An arginine projecting from a helix, held between two acidic side chains of the starting nanobody, was the landmark of this binding site. It belonged to the target, a Pseudomonas RelE/ParE family toxin from a type II toxin-antitoxin system. All structures and outcomes described here were predicted by computation and have not been verified by measurement.

Target sequence: MRQLLFSAHARDDLQQIAKYIARDNPGRARSFVGELRTQCSRLITQPLLGMSRDDYAKGVRMITHGRYLIFYSVVANDVHIERVLHSARDIGRLFESSSVDH

Starting nanobody: QVQLVESGGGLVQPGGSLRLSCAASGFTISKALMTWVRQAPGKGPEWIADIEPNGKIGRDDSTKGRFTISRDNAKNTLYLQMTSLKPEDTALYYCTALVKDPDDYYIAREYRGPGTQVTVSS

The predicted pose of the binder on its target:
């Protein structure tokens, strides 16, 4: 049985995206986060859909939705959503800060 | 307990039609991402189509003109209508359900049925 799991950082990423959009459009904030979660759900049956991004972290793959990047890994057949980040941000730096030891 | 049971497969001639059913129990299909997948001998699994809780449908381009996913929420049953069947459609067809954890918004679990065999042959 495979599971779809959001990391603590990815959960925070989604909350921050919702807050950012809700400043101008609260209804769109809810619908857009729903779209992001739906794209994540498709990875259970299509785990190789995303491009490999080992340059950011070993075993990490990426898909896009709008201007957002969804970073995930497949661990023991489970799909772990690692980060959800706007494409204009410094992705490399943000990935380093999420890779804290311990 | 979550269960998925497929039916409606069998032997059919090229050009024929079949309707596959996936009967679900232990959860409400209108609240899950429901998917049809097929797997031919010696090949990896091939995604065919899915239907989201809100009713939005995704379909693979190679079969979208011939295969149609649908559901009957009252019967808790997912369907795959197949037409214009070809020998290359021969495979084990199974459904999956991605079911949200009732206690954790950020966890969902995939369940898979045993499948129903479709064989397209003269």

Residues were numbered sequentially along each chain, not by an antibody scheme. The landmark was target R42, and its partners were D50 and E52 in the binder's CDR2 loop. CDR3 ran alongside the target's N-terminal strand, backbone to backbone. Each step made one mutation in the template, the best binder so far.

## Step 1: A to N at position 108

Due to this CDR3 mutation, the predicted interaction was undermined. Binder A108 had formed a backbone hydrogen bond with target L4, but the asparagine variant could not be placed reliably. A larger, polar side chain may have fitted poorly where the backbones met.

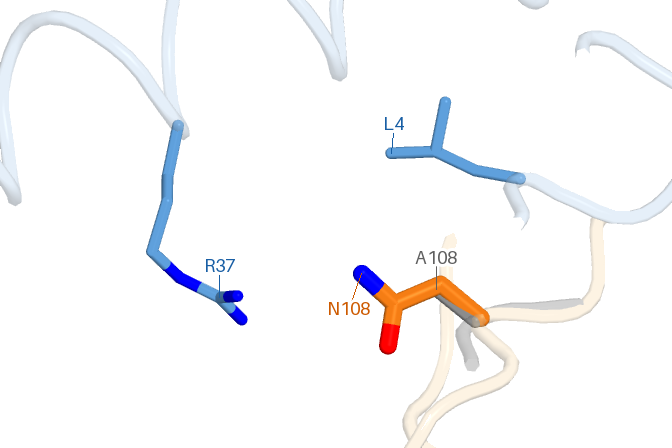
A to N at position 108, overlaid on the template's pose, with the old side chain gray, the new one orange, and target L4 and R37 blue. Here and below, any dashes link polar atoms that lie close in one sampled model; the text counts only contacts that most of the models share.

## Step 2: E to Y at position 52

The sequence containing Y52 was predicted to bind more loosely. The glutamate had rested against target T38 and formed a salt bridge with R42. The variant's position was uncertain, but a neutral ring could not have supplied the same charge attraction.

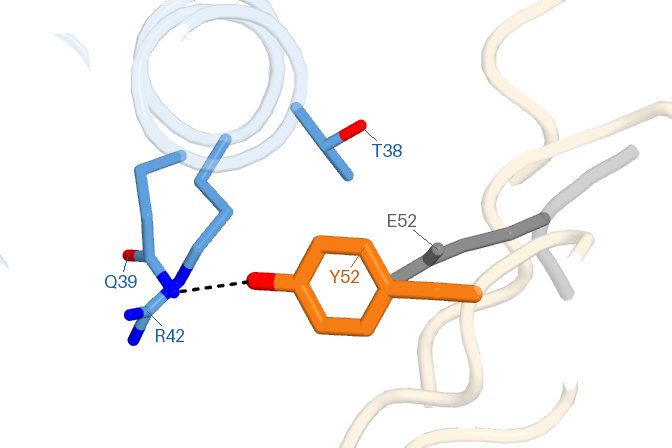
E to Y at position 52, with target T38, Q39 and R42.

## Step 3: L to F at position 98

In the model, F98 rendered the binder less sticky toward the target. The CDR3 leucine had nestled against target S41 and I44. No dependable arrangement emerged with phenylalanine, whose rigid ring was perhaps too bulky for this spot.

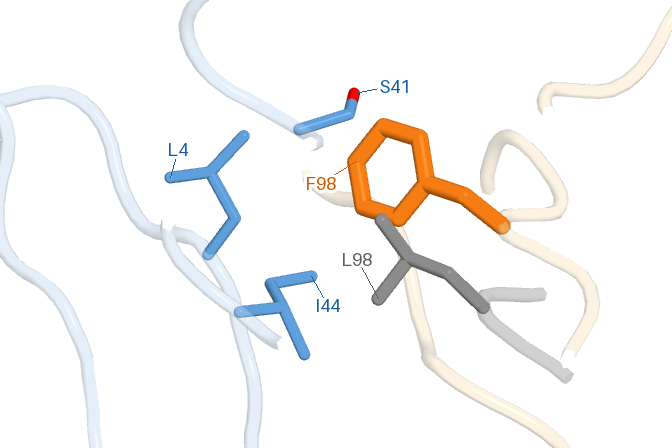
L to F at position 98, with target L4, S41 and I44.

## Step 4: Y to L at position 106

For the L106 variant, predicted binding deteriorated. The CDR3 tyrosine had lain against target F6 and R11 while its backbone hydrogen-bonded to that of F6. Aromatic rings suit both neighbours, so losing the ring may have mattered, though the variant's contacts were unresolved.

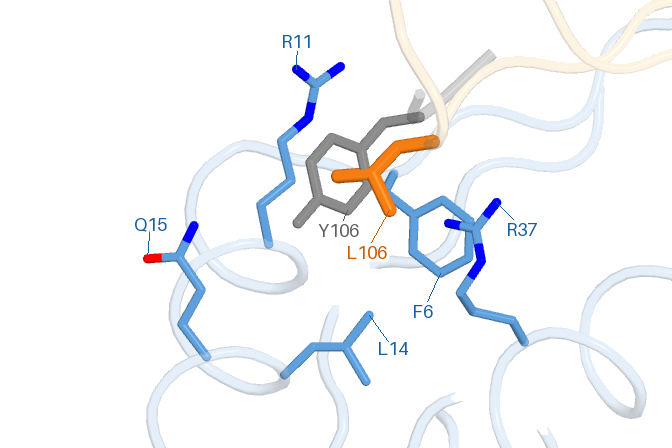
Y to L at position 106, overlaid on the template's pose near target F6 and R11.

## Step 5: Y to F at position 106

Due to this milder mutation, the modelled interaction was also undermined. Phenylalanine retained a ring to offer target F6 and R11, yet no trustworthy complex resulted. This suggested that the tyrosine's hydroxyl counted too.

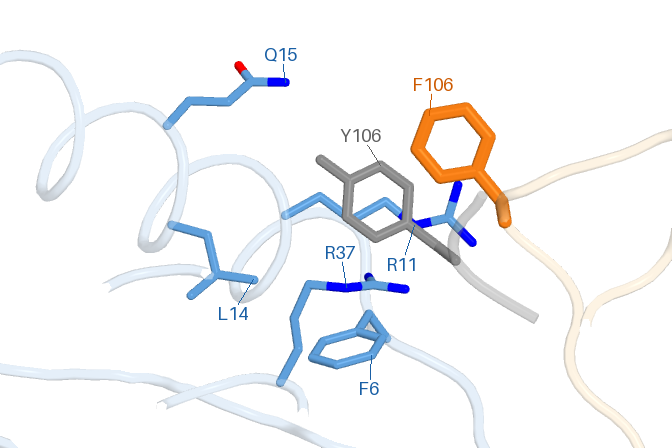
Y to F at position 106, overlaid on the template's pose near target F6, R11 and Q15.

## Step 6: E to W at position 110

The sequence containing W110 bound more loosely in the prediction. This CDR3 glutamate had touched target I44 and held R2 through packing, a backbone hydrogen bond and a salt bridge. The variant had no reliable placement, with lost charge and added bulk both plausible causes.

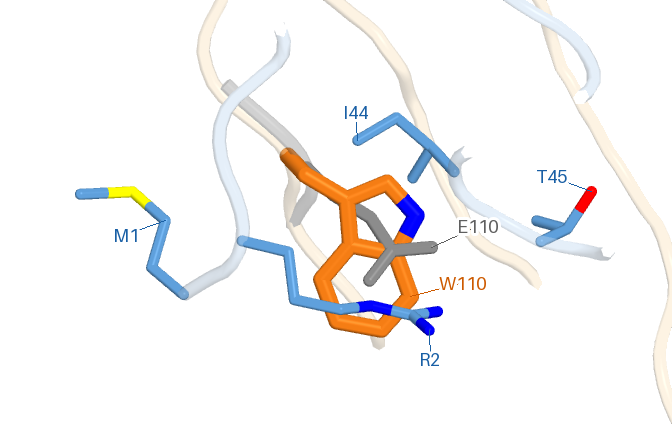
E to W at position 110, overlaid on the template's pose near target R2 and I44.

## Step 7: K to D at position 100

In the model, D100 rendered the binder far stickier than the starting design, which was still the template. The CDR3 lysine had put a positive charge beside target R37, whereas aspartate formed a salt bridge with it. Turning repulsion into attraction probably explained the large gain. Binder E52 also acquired a hydrogen bond to target Q39. This variant became the template.

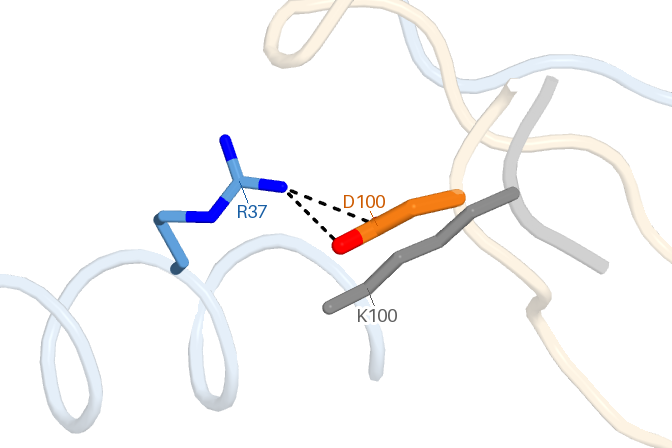
K to D at position 100, with target R37.

## Step 8: E to R at position 110

For the R110 variant, predicted binding deteriorated sharply, and no convincing complex formed. Where glutamate had paired with target R2, arginine presumably repelled it. Read alongside the tryptophan result, this pointed to a need for an acidic side chain here.

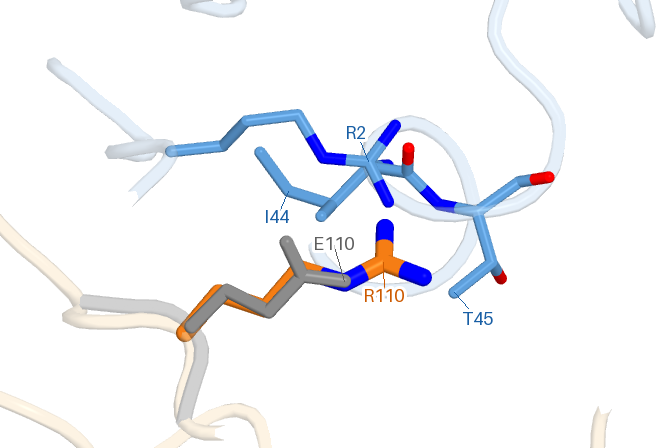
E to R at position 110, overlaid on the template's pose near target R2, I44 and T45.

## Step 9: E to Y at position 52

Due to this mutation, now made alongside D100, the computed interaction was undermined. Tyrosine kept the contacts with target T38 and R42 and hydrogen-bonded to R42, but gave up the salt bridge and the bond to Q39. Target R42 also lost its salt bridge with binder D50 and its contact with binder L33. One new hydrogen bond apparently could not repay that wider disruption.

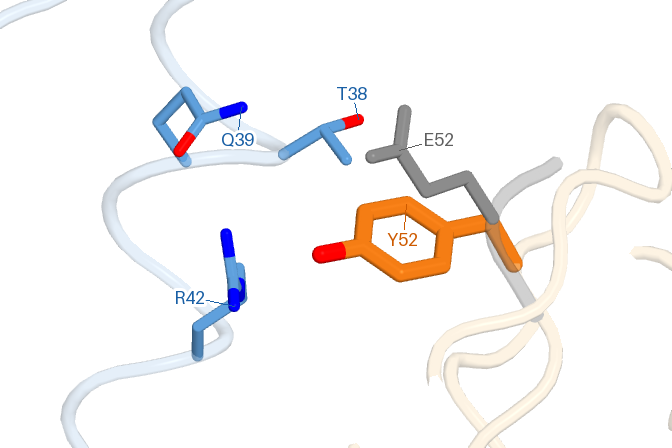
E to Y at position 52, beside target T38, Q39 and R42.

## Step 10: Y to F at position 106

The sequence containing F106, this time with D100, was predicted to bind more loosely than the template. Phenylalanine preserved the backbone bond to target F6 and the packing against F6 and R11. Elsewhere, binder E52 lost its hydrogen bond to target Q39. The local contacts did not explain the decline.

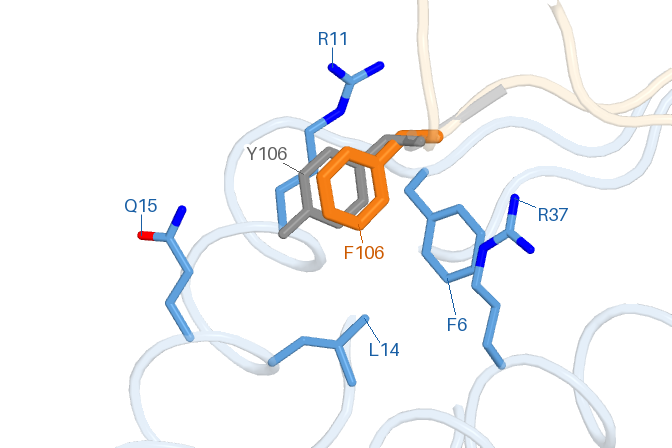
Y to F at position 106, with target F6, R11 and Q15.

## Step 11: Y to D at position 106

In the model, D106 rendered the binder far less sticky, leaving its placement uncertain. An acid might have seemed a natural partner for target R11, but it removed the broad surface that had met both R11 and F6. That packing was probably worth more here than a possible charge pair.

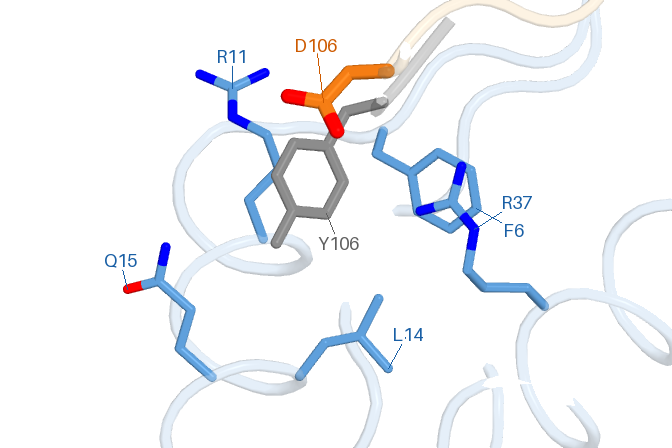
Y to D at position 106, with target F6, R11 and R37.

## Step 12: G to N at position 58

For the N58 variant, predicted binding improved. The CDR2 glycine had made no lasting contact, whereas asparagine leaned against target R42. Binder D50 also gained packing against R42, although binder E52 lost its salt bridge there. A snugger enclosure of the arginine seemingly outweighed that loss. The template now carried D100 and N58.

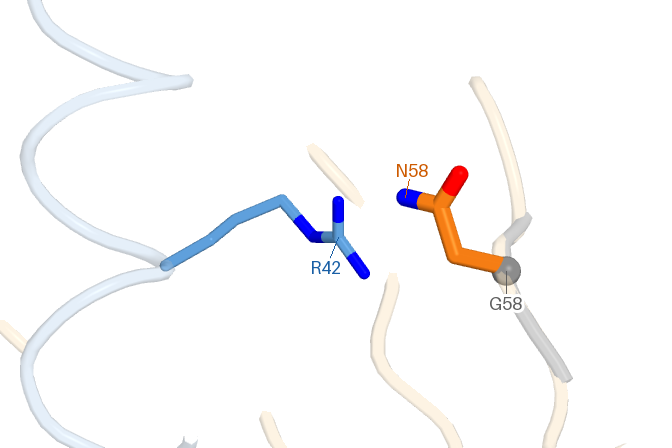
G to N at position 58, with target R42.

## Step 13: E to Q at position 52

Due to this exchange of acid for amide, the predicted interaction was undermined. Glutamine still touched target T38 but lost the hydrogen bond to Q39, and binder D50 and N58 no longer packed against target R42. Even without its own salt bridge, the glutamate may have helped organize this patch.

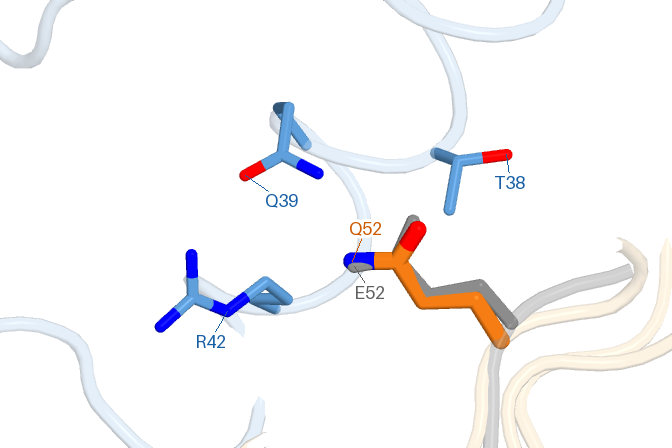
E to Q at position 52, with target T38, Q39 and R42.

## Step 14: D to Y at position 104

The sequence containing Y104 was predicted to bind much more loosely. The CDR3 aspartate had formed a salt bridge with target R11, while tyrosine found no consistent partner. Binder D50 also lost packing against target R42. The missing charge pair was the likeliest cause.

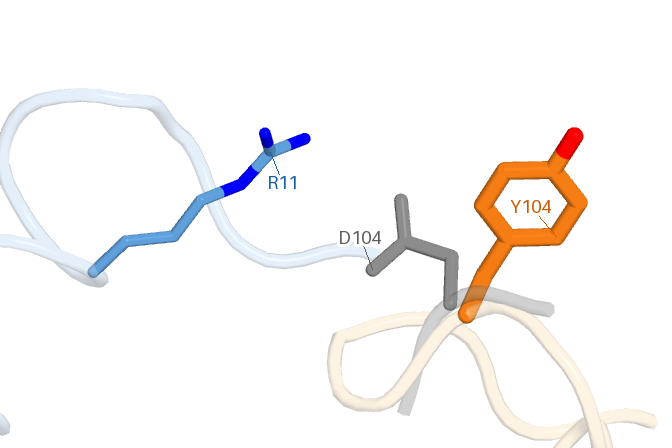
D to Y at position 104, with target R11.

## Step 15: L to V at position 98

In the model, V98 rendered the binder stickier. Valine stayed against target S41 and I44 but lacked the contact with L4 that leucine made in the template. Meanwhile, binder Y106 gained a hydrogen bond to target Q15, and binder Y111 settled against target M1. The smaller side chain may have let CDR3 seat better, consistent with the poorer result for phenylalanine. V98 joined the template.

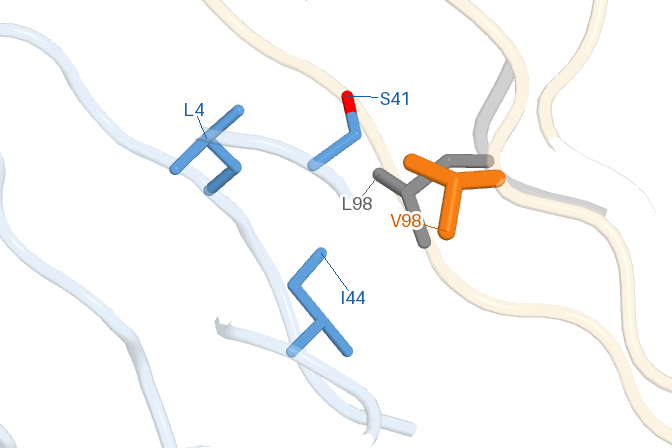
L to V at position 98, with target L4, S41 and I44.

## Step 16: N to Q at position 54

For the Q54 variant, predicted binding persisted essentially unchanged. The CDR2 asparagine had only grazed target E35, and glutamine merely brushed T38, suggesting a peripheral position. Binder D50 lost packing against target R42 at no evident cost. The mutation was not kept.

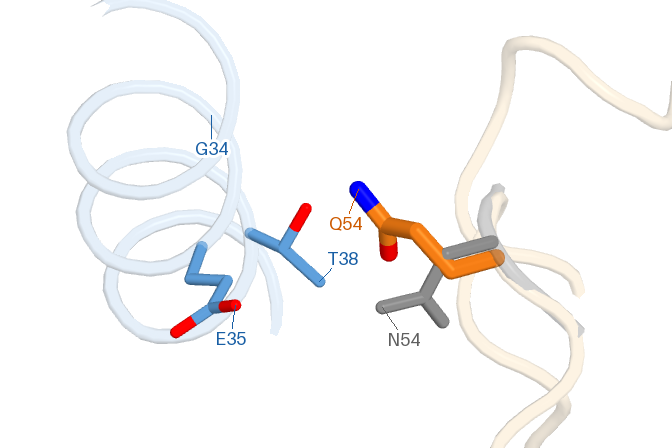
N to Q at position 54, with target G34, E35 and T38.

## The final design and its lessons

The best design combined V98, D100 and N58, and was predicted to bind far better than the start, with a confidently modelled interface.

Final sequence: QVQLVESGGGLVQPGGSLRLSCAASGFTISKALMTWVRQAPGKGPEWIADIEPNGKINRDDSTKGRFTISRDNAKNTLYLQMTSLKPEDTALYYCTAVVDDPDDYYIAREYRGPGTQVTVSS

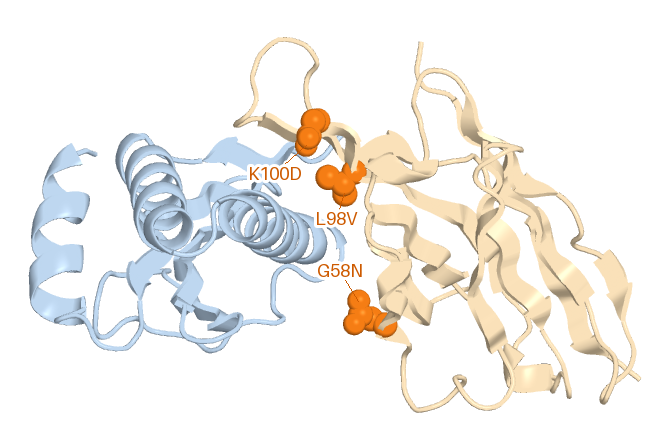
The final complex, with the target pale blue, the binder pale orange, and the side chains that differ from the start as orange spheres.

The predictions favored acidic side chains facing the target's arginines: binder D100 at R37, E110 at R2 and D50 at R42. They also favored binder D104, although its salt bridge to target R11 was not among the final contacts. In CDR2, they preferred N58 against target R42, and E52 by target T38 and Q39.

Binder Y106, A108 and E110 carried the backbone pairing with target F6, L4 and R2, respectively. Tyrosine outperformed every replacement tried at 106, while compact, nonpolar side chains suited 98 and 108. The predictions argued against positive charge at binder positions 100 and 110, extra bulk at 98 or 108, and giving up the acids at 52, 104 or 110.